# Reading a minibinder's interface with AP complex subunit sigma

A phenylalanine on one of the target's helices sits at the heart of this site, met by side chains from two helices of the binder. The target is AP complex subunit sigma from Apicomplexa, and the binder is a three-helix miniprotein of 74 residues. Every structure and outcome here is computed, and none is measured.

Target sequence: MIHFLLLVSRQGKVRLSRWYLPPACPAQSVCGSAEGSPATSAFSAGVSMKERSELLREAASRVLQRSAKQCNVVEWRDDTKLVFKRYASLFFIACVDSNENALLTLEVIHHFVEILDRYFGNVCELDLIFNFHKAYYLLDEIICGGELQETSKKAVLRVMNAQDALMEESNSKGGLKLT

Starting binder: GEEDEKLVKEFLEELKKYVTEEEFKEVVKLFEKKANIAKKFIKLKKKKGVDMEVMRNNLEDILLFKEKFEKHLQ

Co-folded model of the target and the binder:
């Protein structure tokens, strides 16, 4: 399960954030959880909006500070890891529990990147600035509750094309293409 | 911030190479349309209690593009 997903510029500016963890669950901290220790991270107890902002900034910083030789996984906060991949000027960052399969998480990231690329045509930071509403719609077609739900790129793009046709605003002569 | 100003400046200088003044005016109108779309989207997400900070920062950058390009037209 992905706890949150970020798209961050090389300069550290967060361009998209999606948080998947449920609201705070006091019963989990009281029960001691039957599943045990792996679910007792700060993320399993829920996170306030202020805490989310601080965590996202910290996660972005942690990924951007690493050397180019390091792999696409960084341990973070003892019980989680950041799985990330650079595509053009953007870093795609997913936070998961330490025991999660990093290769599967990378495949989810790659899937989202390919869909963004097909939709926007060589996706770049400016597409996320000017059309972030569409990036959020695309993400929500792909991932539900931190889990991959739609594996067909064609199906996602078909839904988006239908949505664009209904919105009318998509007809506004969107000539600002960025290369 | 400083990073945002650099992004705007780079795009402005690159665009000036390829567009007429009339085309430049149309780009400014496009930024206004994009800002209005962003405002509507943020308003919808605000009702759902979604974290708005990133979206507001993106809107501020759209408005920075518009402001800087309008200033260039003067």
């Amino acid at each position: 399960m992905i706890h949150f997903l970020l798209l961050v510029s090389r300069q550290g500016k967060v361009r998209l954030s999606r948080w998947y963890l449920p609201p705070a669950c006091p019963a989990q901290s009281v029960c001691g959880s039957a599943e045990g220790s792996p679910a007792t991270s700060a993320f399993s107890a829920g996170v306030s909006m202020k805490e989310r902002s601080e965590l996202l900034r910290e996660a972005a910083s942690r990924v951007l500070q690493r050397s180019a030789k390091q792999c696409n996984v960084v341990e973070w906060r003892d019980d989680t890891k950041l799985v990330f991949k650079r595509y053009a000027s953007l870093f795609f960052i997913a936070c998961v529990d330490s025991n999660e399969n990093a290769l599967l998480t990378l495949e989810v990231i790659h899937h989202f990147v390919e869909i963004l690329d097909r939709y926007f045509g060589n996706v770049c930071e400016l597409d996320l600035i000017f059309n972030f509403h569409k990036a959020y719609y695309l993400l929500d077609e792909i991932i539900c509750g931190g889990e991959l739900q739609e594996t067909s790129k064609k199906a996602v793009l078909r839904v988006m094309n239908a949505q664009d046709a209904l919105m009318e605003e998509s007809n506004s002569k969107g000539g600002l293409k960025l290369t | 911030g400083e990073e945002d100003e650099k992004l705007v400046k780079e795009f402005l200088e690159e665009l000036k190479k390829y567009v007429t003044e009339e085309e430049f005016k149309e780009v400014v109108k496009l930024f206004e349309k994009k800002a209005n779309i962003a405002k509507k989207f943020i308003k919808l997400k605000k009702k759902k209690g979604v974290d708005m900070e990133v979206m507001r920062n993106n809107l501020e950058d759209i408005l920075l593009f518009k402001e800087k390009f309008e200033k260039h037209l003067q």

That central residue is the target's Phe132. Around it lie hydrophobic Leu126, Ile129, Phe130 and Tyr136, with positively charged Lys13 and Arg15 alongside. Each candidate adds mutations to the incumbent, the best design so far, and is compared with it.

## Candidate 1

Binder Leu15, in helix 1, and Val19, in a loop, make no lasting contact with the target. What do L15Q and V19L do?

Prediction: The candidate ranks better and becomes the incumbent, carrying both mutations forward. Neither new side chain engages the target, although binder Glu53 gains a salt bridge to target Arg57. Any effect is probably indirect, and the contacts do not explain it.

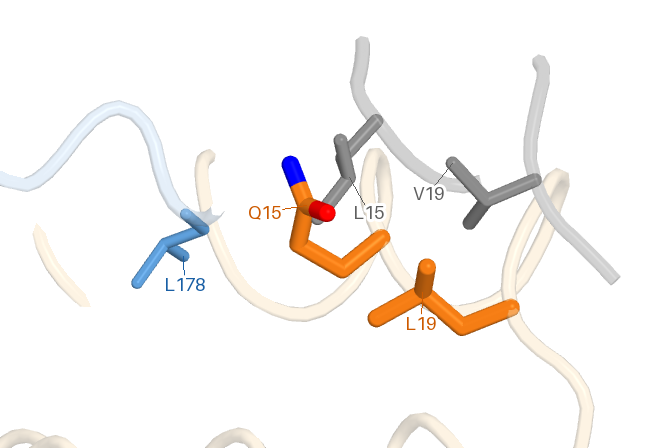
L15Q and V19L with target Leu178, showing old side chains in gray, new ones in orange and target residues in blue. Only one of the repeated predictions is pictured each time, with dashes for its possible hydrogen bonds; the text counts only contacts that most of the models share.

## Candidate 2

Binder Leu30 grazes target Leu176, and Ala38 rests against target Phe132. In helix 3, Asp61 pairs with target Arg15, and Phe65 covers target Leu126 and Phe130. How does L30I, A38I, D61N and F65M fare as a set?

Prediction: It ranks far worse, with no reliable placement on the target. Asparagine cannot keep the salt bridge and isoleucine may crowd Phe132, but neither effect is isolated.

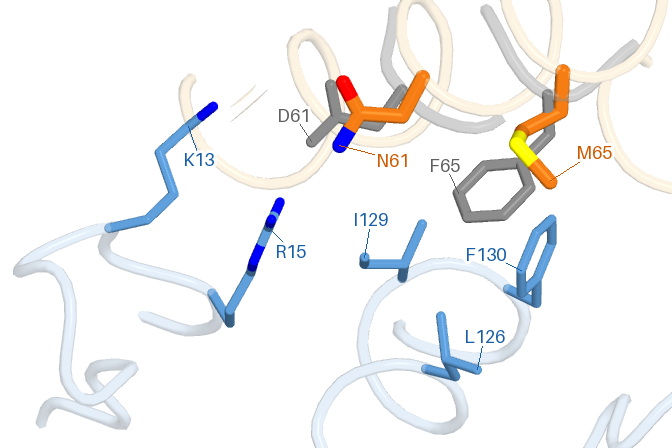
D61N and F65M on the incumbent's pose, with target Lys13, Arg15, Leu126, Ile129 and Phe130.

## Candidate 3

Binder Phe31, in helix 2, lies against target Phe130 and Leu176, while Asp61 offsets the charge of target Arg15. What follows from F31Y and D61W?

Prediction: The binder is predicted to bind much worse, and its position becomes uncertain. Losing the acid beside Arg15 may again be costly, as may a hydroxyl among hydrophobic neighbours.

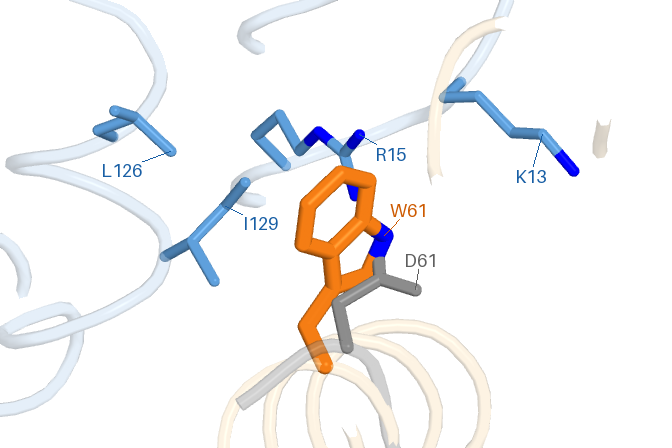
D61W with target Lys13, Arg15, Leu126 and Ile129.

## Candidate 4

In binder helix 2, Lys34 leans on target Phe130 and hydrogen-bonds to Asn131. Binder Phe41 nestles among target Phe132, His133, Tyr136 and Tyr137. What happens with K34N and F41Y?

Prediction: The pair ranks far worse. The binder shifts, Asn34 makes no lasting contact, and Tyr41 keeps only Phe132. Asparagine probably lacks lysine's reach, and the aromatic cluster may have little room for a hydroxyl.

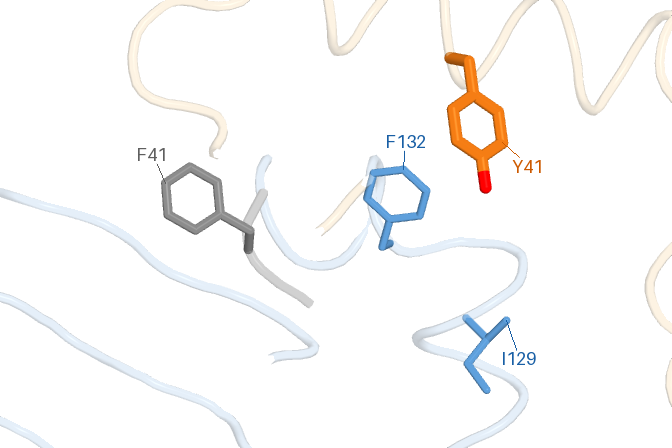
F41Y with target Ile129 and Phe132, the old binder overlaid on the new pose.

## Candidate 5

Binder Leu30 brushes target Leu176, and Phe65 spans target Leu126 and Phe130. What is the effect of L30A with F65M?

Prediction: Predicted binding is much worse. Ala30 still brushes Leu176, while Met65 keeps Phe130 but loses Leu126. New contacts from binder Phe11 to target Phe130 and binder Asn58 to target Ile129 do not compensate. A broad ring may cover this patch better than a flexible chain, though L30A could also contribute.

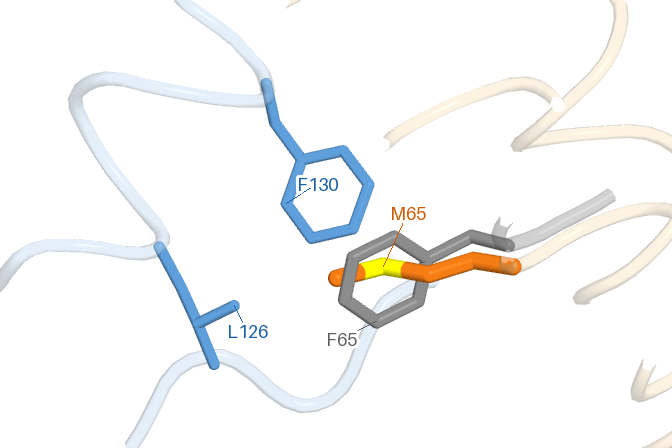
F65M with target Leu126 and Phe130.

## Candidate 6

Binder Asp4, in helix 1, forms salt bridges with target Lys13 and Arg15. Binder Leu30 skims target Leu176, while Lys34 and Phe65 both meet target Phe130. Where do D4E, L30G, K34P and F65Y leave the design?

Prediction: It ranks far worse, and no trustworthy complex emerges. Glycine and proline both tend to destabilize helices, so damage to helix 2 could mask whatever the milder mutations do.

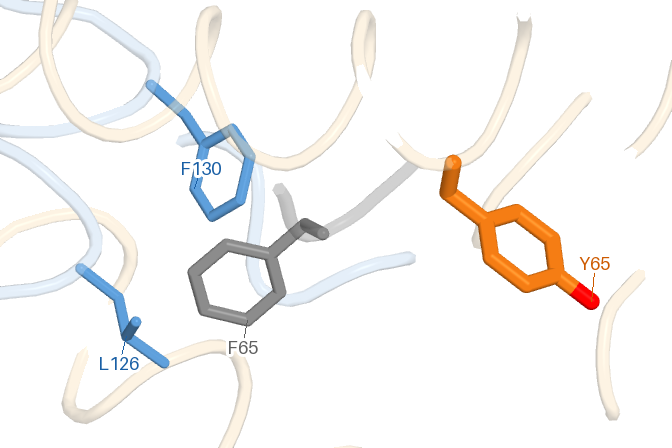
F65Y on the incumbent's pose, with target Leu126 and Phe130.

## Candidate 7

Binder Phe31 contacts target Phe130 and Leu176, and Ile42 contacts target Phe132. Binder Asn57 grazes target Lys13, and Asp61 pairs with target Arg15. What comes of F31N, I42R, N57T and D61W?

Prediction: This candidate is predicted to bind far worse and cannot be placed with confidence. Polar side chains replace two hydrophobic ones and the acid at 61 disappears, so several causes are plausible.

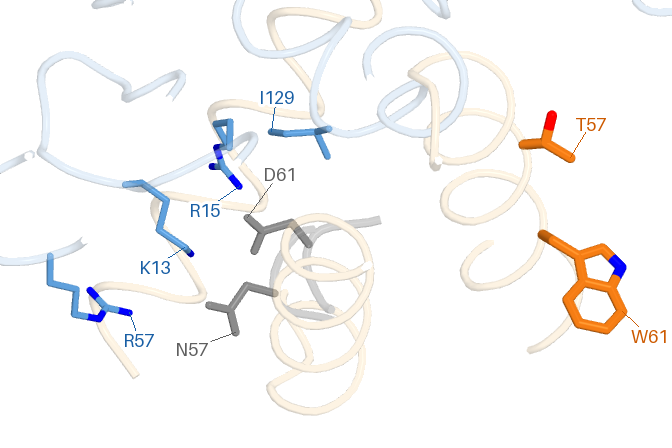
D61W and N57T on the incumbent's pose, with target Lys13, Arg15, Arg57 and Ile129.

## Candidate 8

Binder Leu7, in helix 1, lightly meets target Arg15, Glu125, Leu126 and Ile129. Binder Ala38 sits against target Phe132. How do L7R and A38G compare?

Prediction: They rank much worse, leaving the binding position unresolved. Arginine brings positive charge toward Arg15 and a partly hydrophobic surface. Glycine removes the methyl group facing Phe132 and may loosen the helix. Either could be responsible.

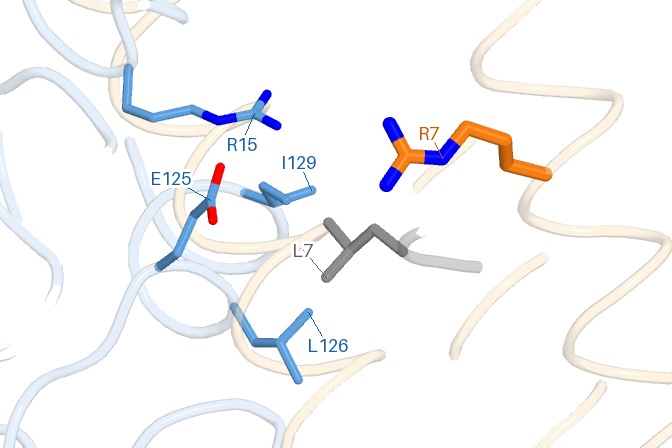
L7R on the incumbent's pose, with target Arg15, Glu125, Leu126 and Ile129.

## Candidate 9

Binder Gln15 has no lasting partner, Leu30 grazes target Leu176, and Phe41 fills the target's aromatic cluster. Val54, in helix 3, rests on target Val14, Arg15 and Leu16. What do Q15E, L30F, F41L and V54A bring?

Prediction: The design ranks far worse, without a dependable pose. Smaller side chains at 41 and 54 may leave gaps at two contact points, although the other mutations cannot be ruled out.

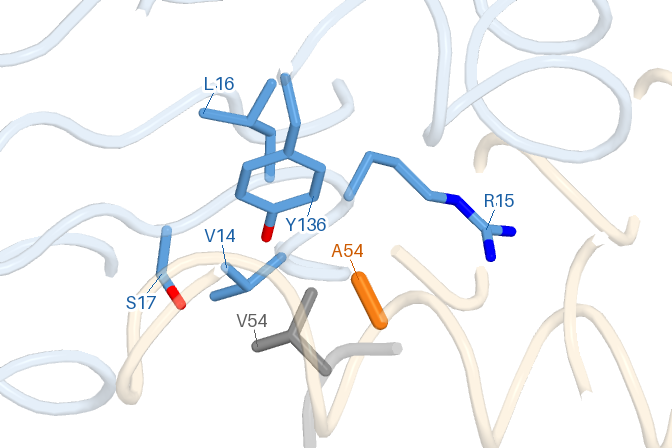
V54A on the incumbent's pose, with target Val14, Arg15, Leu16, Ser17 and Tyr136.

## Candidate 10

Binder Phe41 occupies the aromatic cluster, and Val54 lies along target Val14 to Leu16. Binder Asp51 skims target Met49, while Glu53 bonds to target Ser53 and Arg57. What results from F41S, D51Q, E53K and V54Y?

Prediction: Much worse binding is predicted, and the model cannot settle on an arrangement. Serine probably leaves the cluster unfilled, lysine could repel Arg57, and tyrosine may be too large for valine's space.

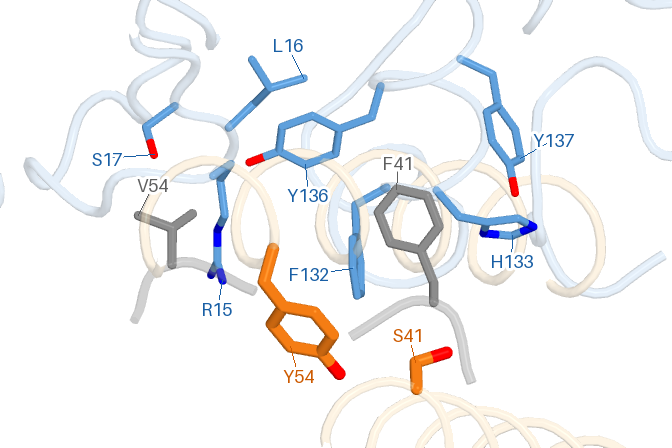
V54Y and F41S on the incumbent's pose, with target Arg15, Leu16, Ser17, Phe132, His133, Tyr136 and Tyr137.

## Candidate 11

Binder Leu7 sits lightly against target Leu126 and its neighbours, and Phe41 meets target Phe132, His133, Tyr136 and Tyr137. What changes with L7N and F41W?

Prediction: The candidate ranks far worse. Asn7 has no lasting partner, and Trp41 keeps the cluster except for Tyr136. Binder Ile42 also loses target Phe132, and binder Glu53 loses its hydrogen bond to target Ser53. The larger ring may displace its neighbours, though the polar residue at 7 could matter too.

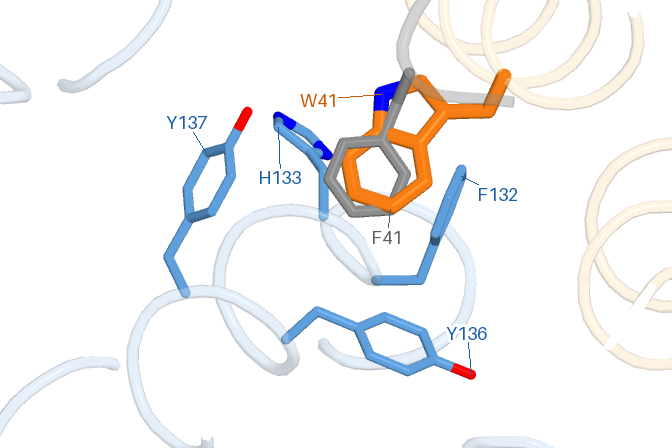
F41W with target Phe132, His133, Tyr136 and Tyr137.

## Candidate 12

Binder Phe11 touches target Leu126, and Val27 has no regular partner. Binder Lys34 engages target Phe130 and Asn131, and Phe41 sits in the aromatic cluster. How do F11V, V27I, K34A and F41L perform?

Prediction: Together they rank far worse, and the docking is unreliable. Three contacting side chains shrink at once, which probably costs both hydrophobic packing and the hydrogen bond to Asn131.

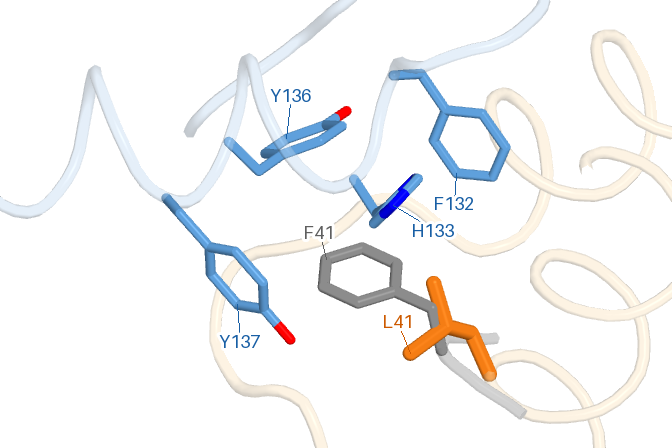
F41L with target Phe132, His133, Tyr136 and Tyr137.

## Candidate 13

Binder Ala38 and Asn58 both touch target Phe132, and Asn58 also hydrogen-bonds to the backbone and side chain of target Arg15. What do A38W and N58M do?

Prediction: The pair is predicted to bind much worse, with no credible pose. Tryptophan may not fit where alanine does, and methionine cannot reproduce the amide's hydrogen bonds.

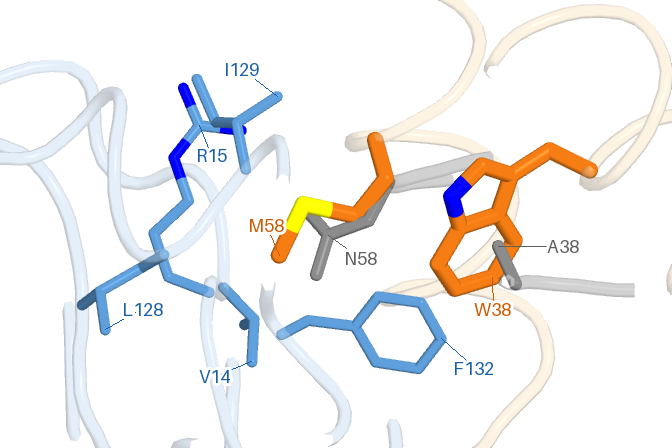
N58M and A38W with target Val14, Arg15, Leu128, Ile129 and Phe132.

## Candidate 14

Binder Phe41 contacts the aromatic cluster, while Glu53 has a hydrogen bond to target Ser53 and a salt bridge to target Arg57. What is the outcome of F41L with E53Q?

Prediction: It ranks far worse, and the binder's placement is doubtful. Every candidate that alters Phe41 so far fares badly, suggesting that the ring's shape matters. Glutamine's lack of charge remains another possible cause here.

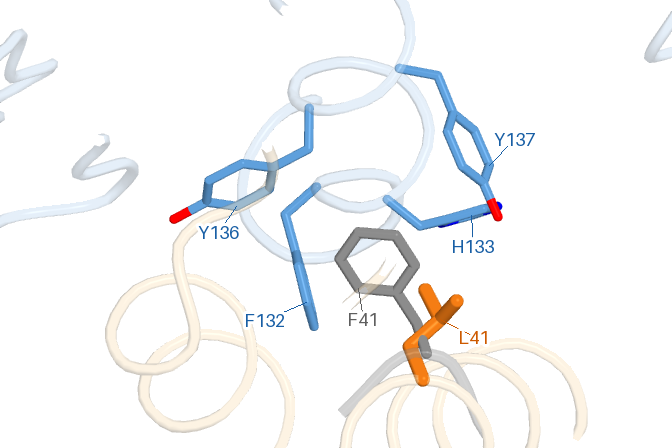
F41L on the incumbent's pose, with target Phe132, His133, Tyr136 and Tyr137.

## Candidate 15

Binder Phe31, Ile62 and Phe65 surround target Phe130, also reaching target Leu176, Ile129 and Leu126 respectively. Binder Phe41 lies in the aromatic cluster. How does the design respond to F31L, F41I, I62W and F65I?

Prediction: It is predicted to bind far worse, and no convincing complex forms in the model. All the replacements are hydrophobic, so the likely problem is shape: three rings are removed and a bulky one is added elsewhere.

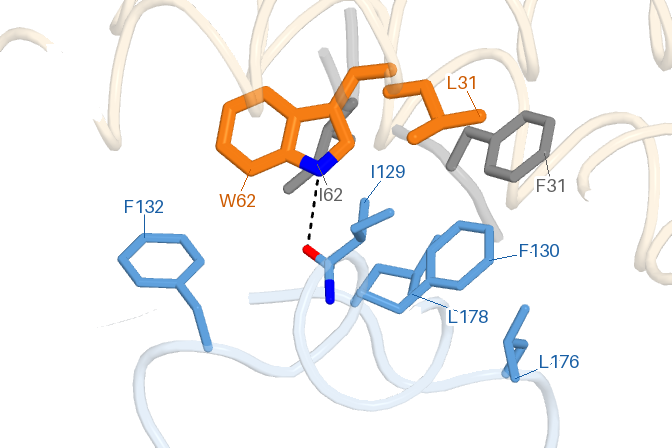
I62W and F31L with target Ile129, Phe130, Phe132, Leu176 and Leu178.

## Candidate 16

Binder Glu3, in helix 1, grazes target Gln11, and Phe31 contacts target Phe130 and Leu176. Binder Lys33 has no lasting partner, and Asp51 skims target Met49. What follows from E3Y, F31M, K33E and D51E?

Prediction: The candidate ranks better and becomes the incumbent. Tyr3 lies against target Gln11, Lys13 and Glu125, hydrogen-bonding to Glu125. Glu51 reaches target Ser17, Arg18 and Trp19, forming a salt bridge with Arg18 and a hydrogen bond to the Trp19 backbone. Met31 keeps only Phe130, and Glu33 has no lasting partner. Binder Val50 gains contact with target Ser53, while binder Glu53 loses its bonds to Ser53 and Arg57. The longer reach at 3 and 51 plausibly drives the gain, but no mutation is isolated.

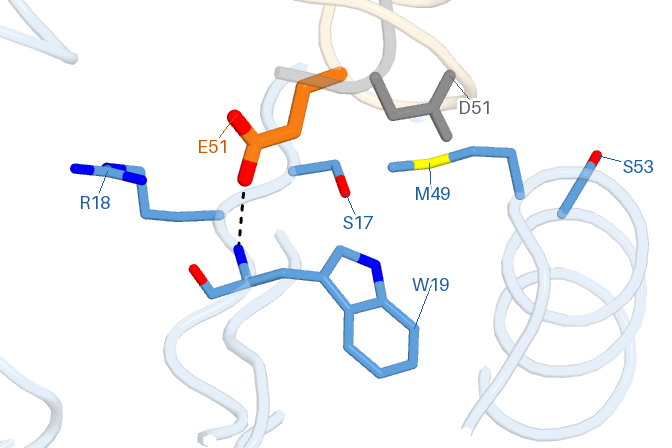
D51E with target Ser17, Arg18, Trp19, Met49 and Ser53.

## What this target wants from a binder

The best design is candidate 16, carrying E3Y, L15Q, V19L, F31M, K33E and D51E. It ranks better than the start, and its interface is predicted with confidence.

Final binder: GEYDEKLVKEFLEEQKKYLTEEEFKEVVKLMEEKANIAKKFIKLKKKKGVEMEVMRNNLEDILLFKEKFEKHLQ

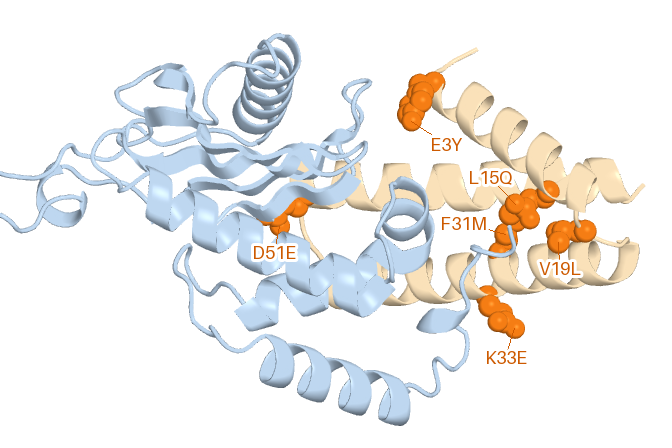
The whole final complex, with the target pale blue, the binder pale orange and side chains that differ from the start as orange spheres.

Because mutations always come in groups, preferences at single positions are inferences. Around target Phe132, the predictions favor phenylalanine at binder position 41, a small alanine at 38, and hydrophobic Ile42 and Met55. Binder Leu7, Phe11, Ile62 and Phe65 cover the patch formed by target Leu126, Ile129 and Phe130. Position 31 accepts methionine as well as phenylalanine, and Lys34 supplies both packing and a hydrogen bond to target Asn131.

Along the target's Lys13 to Trp19 stretch, the predictions favor acids at binder positions 4 and 61, an amide at 58, a compact valine at 54, and a glutamate at 51 long enough to reach target Arg18. Tyrosine at 3 adds contact with target Glu125, whereas the bonds made by binder Glu53 appear dispensable.

The predictions argue against replacing Phe41 or Phe65, resizing Ala38 or Val54, removing the charge at 61, making 7 or 42 polar, and putting glycine or proline into helix 2. They favor keeping the central fit intact while extending contacts at its edges.